Side-chain swaps in a minibinder against a bacterial YdhG-like domain-containing protein

Target sequence: MPDFHPSHDERIDAYIHTSQQFAEPILRHCRALVHQACPEVEETIKWGMPHFMLNGEILCSMAAFKAHCAFVFWKAALMKDPALQQNAAEETAMGHLGKITHLKDLPSDEKMLAYLHEAVEINKKGIPLPKKSPASKKALTVPDDLKAALEQNPASLNTFEQFSYTHQKEYIEWITEAKTSATRTKRLHTAIAYMEAGKPRNWKYMKEWKNK

Starting binder sequence: EEEEEEERIEFLEAQIERVDALLKRYQRGDVDEEFIEEVAEVLEEVLAEFIRSGASEEDVETLRAFIEHLEEDDNTESLEPFLAFLRALIEDAL

Here is the predicted structure of the unmutated complex.
Amino acid sequence: MPDFHPSHDERIDAYIHTSQQFAEPILRHCRALVHQACPEVEETIKWGMPHFMLNGEILCSMAAFKAHCAFVFWKAALMKDPALQQNAAEETAMGHLGKITHLKDLPSDEKMLAYLHEAVEINKKGIPLPKKSPASKKALTVPDDLKAALEQNPASLNTFEQFSYTHQKEYIEWITEAKTSATRTKRLHTAIAYMEAGKPRNWKYMKEWKNK
Amino acid sequence: EEEEEEERIEFLEAQIERVDALLKRYQRGDVDEEFIEEVAEVLEEVLAEFIRSGASEEDVETLRAFIEHLEEDDNTESLEPFLAFLRALIEDAL
Repeated sequence: MPDFHPSHDERIDAYIHTSQQFAEPILRHCRALVHQACPEVEETIKWGMPHFMLNGEILCSMAAFKAHCAFVFWKAALMKDPALQQNAAEETAMGHLGKITHLKDLPSDEKMLAYLHEAVEINKKGIPLPKKSPASKKALTVPDDLKAALEQNPASLNTFEQFSYTHQKEYIEWITEAKTSATRTKRLHTAIAYMEAGKPRNWKYMKEWKNK
Repeated sequence: EEEEEEERIEFLEAQIERVDALLKRYQRGDVDEEFIEEVAEVLEEVLAEFIRSGASEEDVETLRAFIEHLEEDDNTESLEPFLAFLRALIEDAL
């Protein structure tokens, strides 16, 4: 008899079906193991990618890219095997199981099920990740001298207004942290010149800002 | 055209380096307001490049969904999987 799985989300069926040929067996296998370890798991799509939910939280997720798949455990930081953190920390890492191009790149089924059971246990016990919440974004106050200089240079004003919060904050803080009025004046002139050219404060460290 | 493609590749490689640095910071517990701002900045710059270079509608919408995620309450919980997916998406565009 074919296995029928009423908890399958048809959007994940479609995702797997339209993935690259190499990825289809990987995604099907991971999906099967997730349901084996957690029969009550709920499937959904988040960020265009398959996600597996338990008790209103993400348990794990998987994705297929052009040349590899990735698998992540949502609360991997609480899991025992240090390899999960080491894989995620490597500059070439693609999730907690590394870059997956074949079924053989996955852990053995026994090890994968052990990981999944651990993740389910952490979820069911309600063990939270340590919160790493930043302070709320503070409203930016544009200093009067910067405001006046921007108003005298419409191109720089337009650039500043189109900047993200971060880029605006970088200029404001750079100018306001000057210890002398002479330094502040120099930074102000430099800031206007950079913004007239459409450049964020740290543009010299960004590859897209090459002279043409 | 060859120069523009080289610039696209160099830009995306720089963003991968930024994401790798963010992953290391996250894993050390160095998460603050500036960390979240840097994540948002990478997303916005990659989104602009994907739009400029004609990336797929699916990839663009994935980046938009990532940005929306950062704007939600409790957005810092489990950012490691988020950053891993972002890195993979950027690398896939190379």

All structures and binding changes here were predicted by a model that assessed each variant's interface; none was measured.

1. The first mutant combined E7→K and E33→A. Binder E7 had no stable target contact, and E33 grazed target K137 and Y165. Predicted affinity was maintained, so the starting design remained the template, the best design so far. The pose shifted and neither new residue held a contact, suggesting that both glutamates were dispensable.

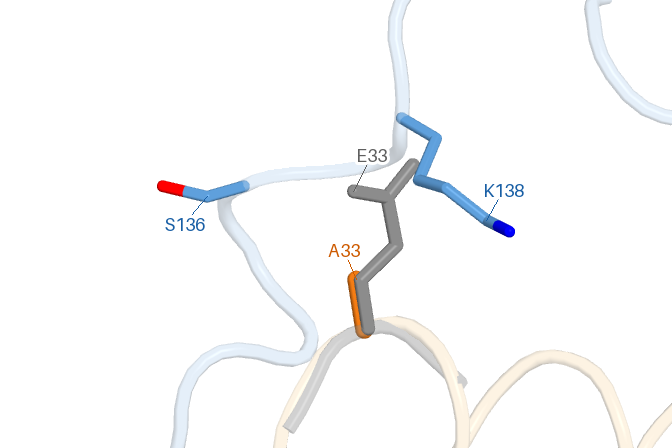
E33→A with target S136 and K138, the old binder overlaid on the new pose; the old side chain is gray, the new one orange and target residues blue. In every panel, a dashed line is a polar contact in that particular model; a bond that most other predictions lack is treated as absent in the text.

2. A84→F replaced a helix 4 alanine that only brushed target G95. Per the model, the swap probably boosted affinity, and it entered the template. F84 packed against target V72, A88, G95 and H96, so the large ring likely filled space that a methyl group had left empty. In the shifted pose, binder E80 also gained a hydrogen bond to target H96.

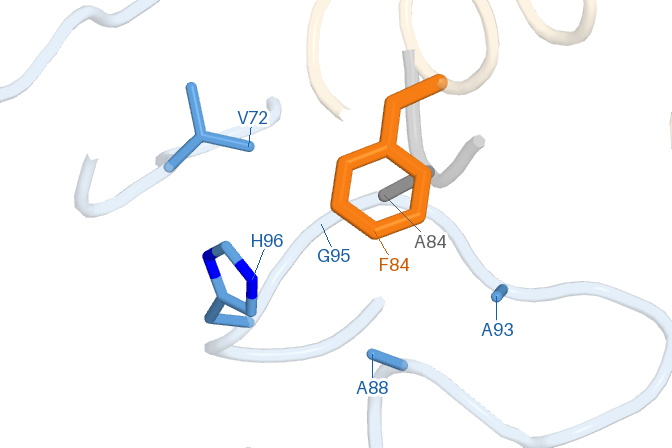
A84→F with target V72, A88, A93, G95 and H96.

3. E44→K altered a helix 2 residue with no lasting target contact, and E80→Q the hydrogen-bond partner of target H96. This mutant was predicted to outperform the template in binding, and replaced it. The pose moved, Q80 kept the bond and K44 made no contact. The contacts did not explain the gain, which could not be assigned to either swap.

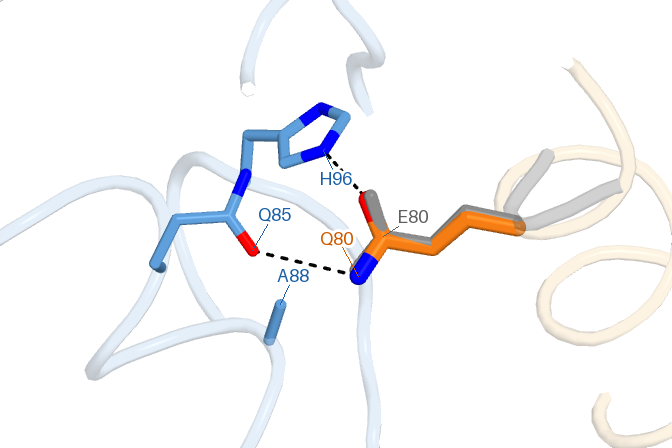
E80→Q with target Q85, A88 and H96, the old binder overlaid on the new pose.

4. D74→Q changed a loop residue that did not engage the target. The binder's modelled hold was essentially unchanged, and the swap was not kept. Q74 also stayed clear of the target. As the pose shifted, binder E77 formed a salt bridge with target K132 while binder S78 left target W74, changes that may have offset each other.

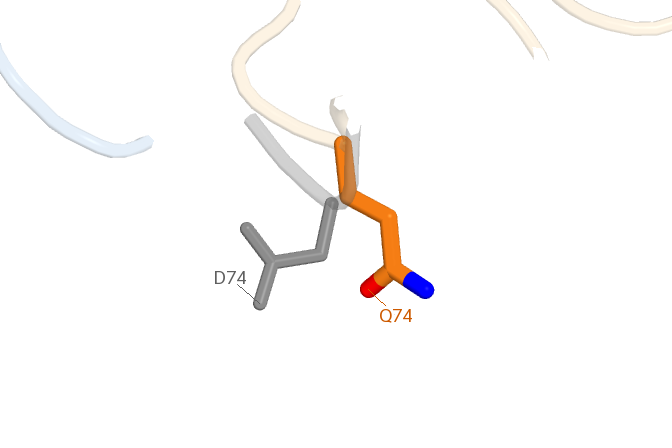
D74→Q, the old binder overlaid on the new pose, with no target residue near enough to draw.

5. E34→N and D59→N turned acids in helices 2 and 3, neither in steady contact with the target, into amides. Computed association was favored over the template, and both swaps were carried forward. N34 lightly touched target K137, Y165 and T166, N59 made no contact, and binder F11 settled against target Y205. These small changes offered no clear explanation.

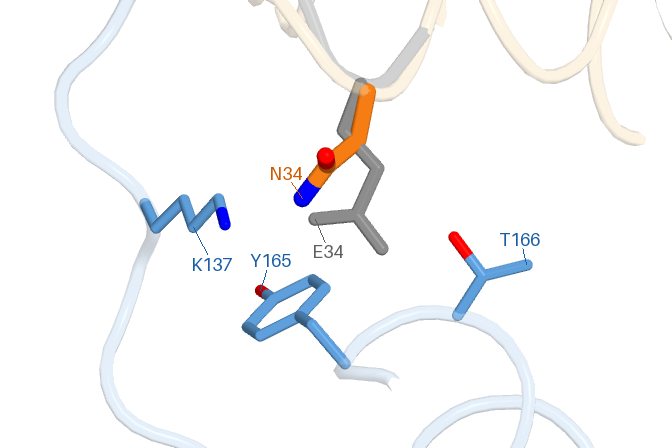
E34→N with target K137, Y165 and T166, the old binder overlaid on the new pose.

6. The next mutant carried S78→F and A88→R. Loop residue S78 had skimmed target W74 and L129, and binder A88, in helix 4, had rested on target F65. Predicted affinity worsened sharply, and the template stood. F78 only grazed target W47 and W74, while R88 stayed on F65 and hydrogen-bonded to target Y15 and the A64 backbone. The pose shifted, parting binder F84 from target H96 and binder L89 from target F65. The added bulk of either swap may have unseated helix 4, outweighing the new bonds.

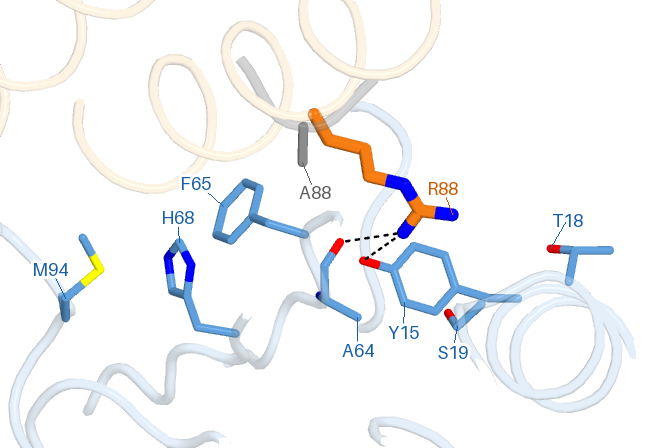
A88→R with target Y15, T18, S19, A64, F65, H68 and M94.

7. H69→D changed a helix 3 residue lying against target W47, and F84→L the ring beside target V72, A88, G95 and H96. The model indicated that the pair probably lowered affinity, and neither swap was adopted. D69 kept its packing and added a hydrogen bond to W47, and L84 touched the same residues as F84 had. Leucine may have filled the site less fully, or placing a charge against tryptophan may have been costly.

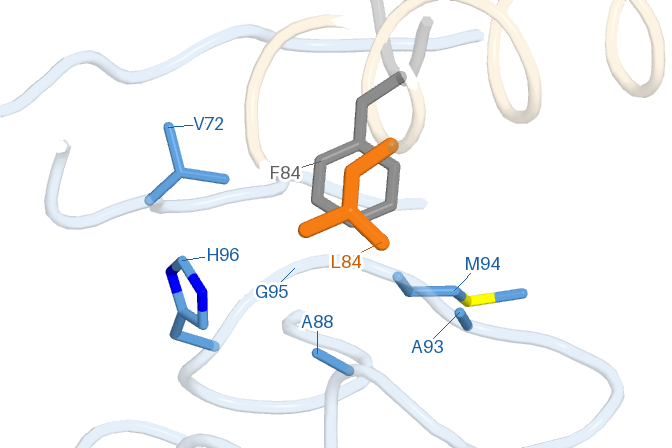
F84→L with target V72, A88, A93, M94, G95 and H96.

8. A88→S was made alone, at the binder alanine on target F65. The mutant bound better than the template in the prediction and succeeded it. S88 preserved that packing and hydrogen-bonded to target H68, and binder S78 regained target W74. A hydroxyl apparently supplied a bond with little extra bulk, unlike the earlier arginine.

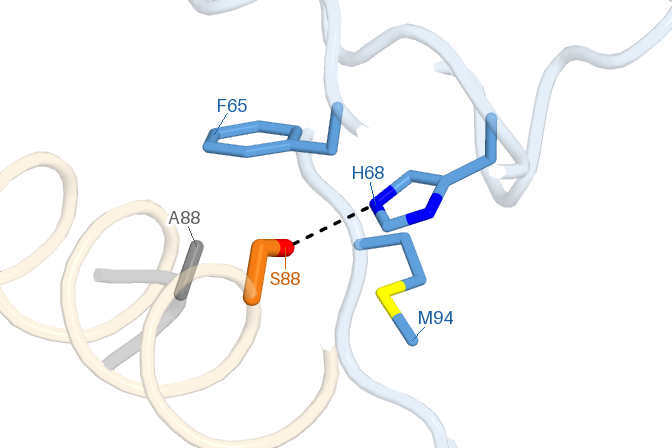
A88→S with target F65, H68 and M94.

9. N34→D and Q80→D introduced acids where N34 had packed against target Y165 and Q80 had hydrogen-bonded to target Q85 and H96. The computed hold on the target stayed about the same, as did the template. D34 barely reached Y165, and D80 retained only the H96 bond. That bond may have been the one that mattered, or a new hydrogen bond from binder E38 to target T166 may have compensated.

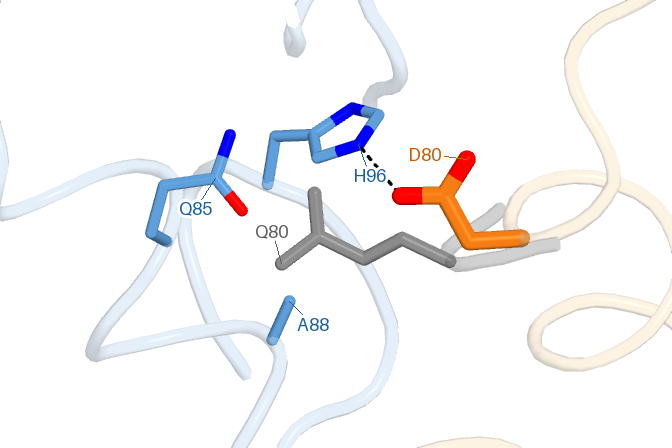
Q80→D with target Q85, A88 and H96.

10. D74→A, at a loop residue now brushing target P134, was paired with F84→L, at the ring packed among target V72, A88, G95 and H96. Modelled association was disfavored relative to the template, which was retained. A74 made no contact, and L84 touched target A88, A93 and G95 but lost V72 and H96. Both leucine mutants had declined, and position 74 had tolerated glutamine, so loss of the ring was the likelier cause, although it was never tested alone.

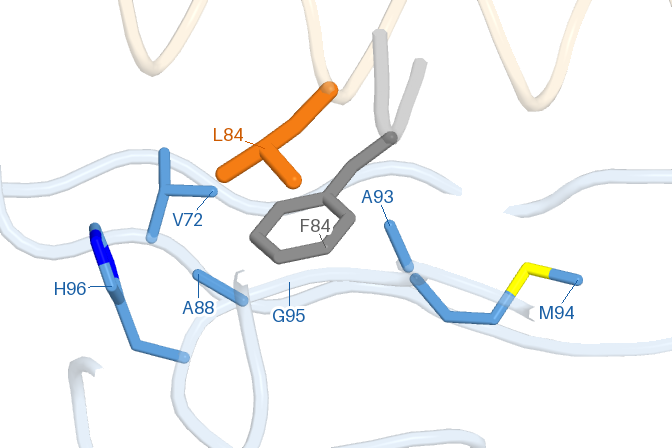
F84→L with target V72, A88, A93, M94, G95 and H96.

11. Q27→V changed a helix 1 residue resting on target Q85 and A89, and A65→G a helix 3 residue on target W47. Predicted affinity improved, and this mutant became the template. V27 packed against target A88 and A89, a nonpolar match for their methyl groups. The G65 backbone hydrogen-bonded to W47, which binder T62 now also touched, perhaps because removing the methyl allowed a closer approach. Either swap could have produced the gain.

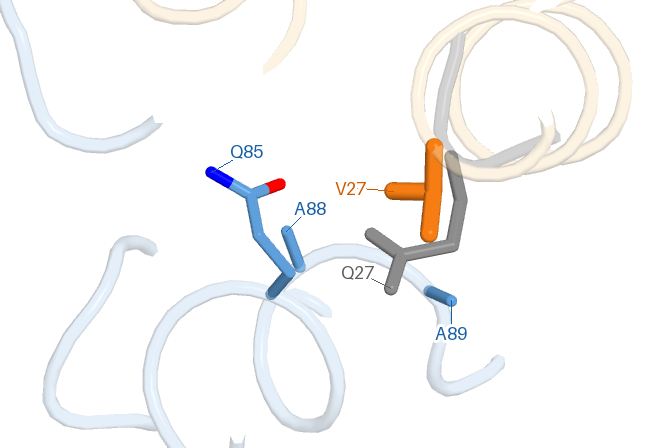
Q27→V with target Q85, A88 and A89, the old binder overlaid on the new pose.

12. Y26→W enlarged a helix 1 residue that grazed target A77, and R87→Y replaced the helix 4 arginine hydrogen-bonded to the backbone of target E91. According to the model, affinity probably did not change much, and the swaps were set aside. W26 made only glancing contacts, whereas Y87 lay against target T92, A93 and M94. This packing plausibly made up for the lost bond.

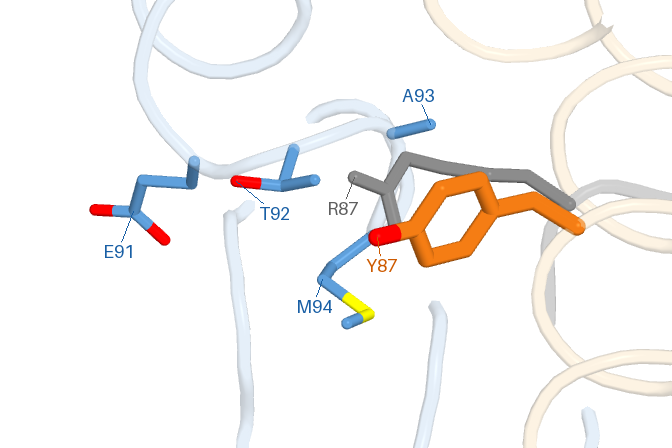
R87→Y with target E91, T92, A93 and M94.

13. Q80→S and R87→T shortened the helix 4 residues bonded to target Q85 and H96 and to the target E91 backbone, respectively. The mutant was predicted to underperform the template by a wide margin and was dropped. S80 scarcely touched H96, and T87 lost contact. The pose shifted, breaking the bond from binder G65 to target W47 and the packing of binder F84 and L89 on target M94 and F65, respectively. The short side chains probably lacked the reach to anchor the helix, though their separate effects were unresolved.

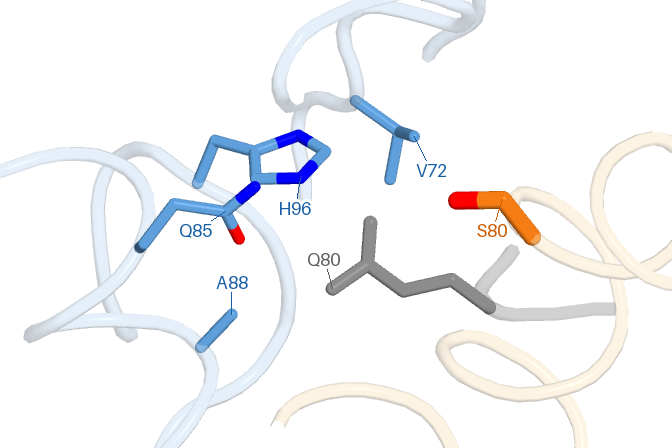
Q80→S with target V72, Q85, A88 and H96.

14. R52→Q and E58→R altered residues in helices 2 and 3 that had no persistent target contact. The predicted hold was about as strong as before, and the template was kept. Q52 just reached target K207 and R58 made no contact, so both likely lay too far out to matter.

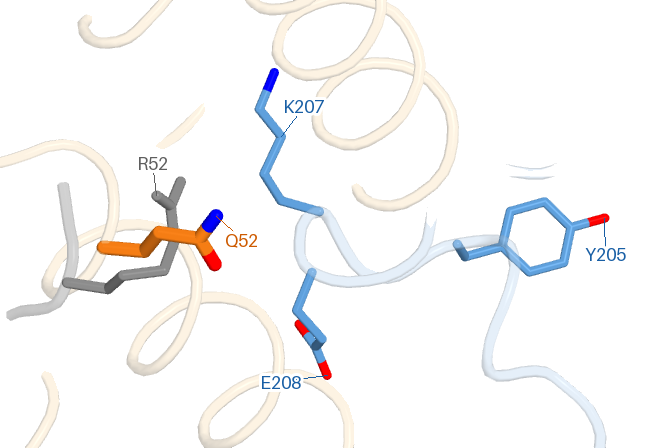
R52→Q with target Y205, K207 and E208.

15. E7→Q and E37→F replaced glutamates in helices 1 and 2, neither of which engaged the target. Computed association was on par with the template, which again stayed. Neither new residue made a steady contact; unlike F84, the added ring apparently had no site to fill.

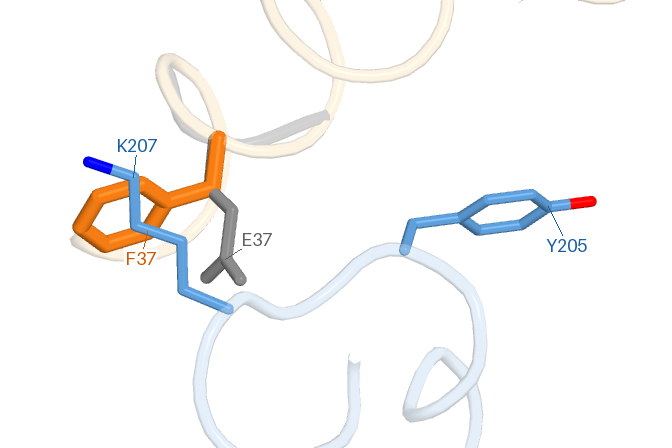
E37→F with target Y205 and K207, the old binder overlaid on the new pose.

The best design overall was mutant 11, carrying Q27→V, E34→N, E44→K, D59→N, A65→G, E80→Q, A84→F and A88→S. It was predicted to bind far better than the starting design, with a confidently modelled interface.

Final binder sequence: EEEEEEERIEFLEAQIERVDALLKRYVRGDVDENFIEEVAEVLKEVLAEFIRSGASEENVETLRGFIEHLEEDDNTESLQPFLFFLRSLIEDAL

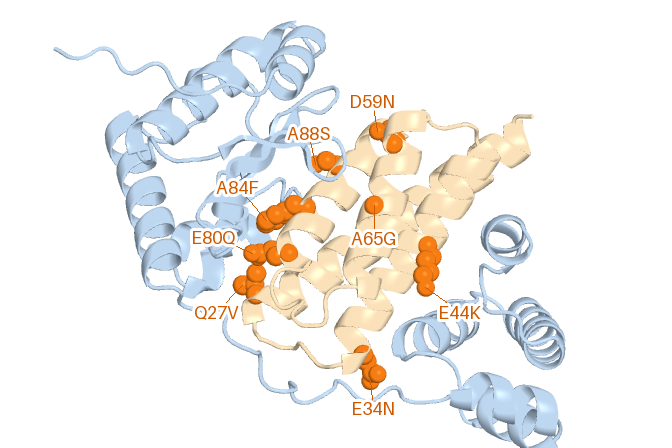
The final complex, with the target pale blue, the binder pale orange and side chains that differ from the start as orange spheres.

Overall, the predictions favored an interface built on binder helix 4. Position 84 suited an aromatic ring against target V72, A88 and A93 to H96, and position 88 a small hydroxyl beside target F65 and H68; only these gains were traced to single swaps. Position 80 accepted glutamate, glutamine or aspartate, all hydrogen-bonded to target H96, and position 87 a side chain long enough to reach the target's E91 to M94 loop. Binder P81, F82, F85 and L89, never varied, covered the nonpolar surface of target W47, M49, F65, V72 and W74. The best model also placed binder T62, G65, F66 and H69 around target W47, and a small nonpolar residue at binder position 27 against target A88 and A89.

The predictions argued against leucine at binder position 84, bulky residues at 78 and 88 together, and short ones at 80 and 87 together. Extra hydrogen bonds did not guarantee a gain, and swaps away from the interface usually changed little.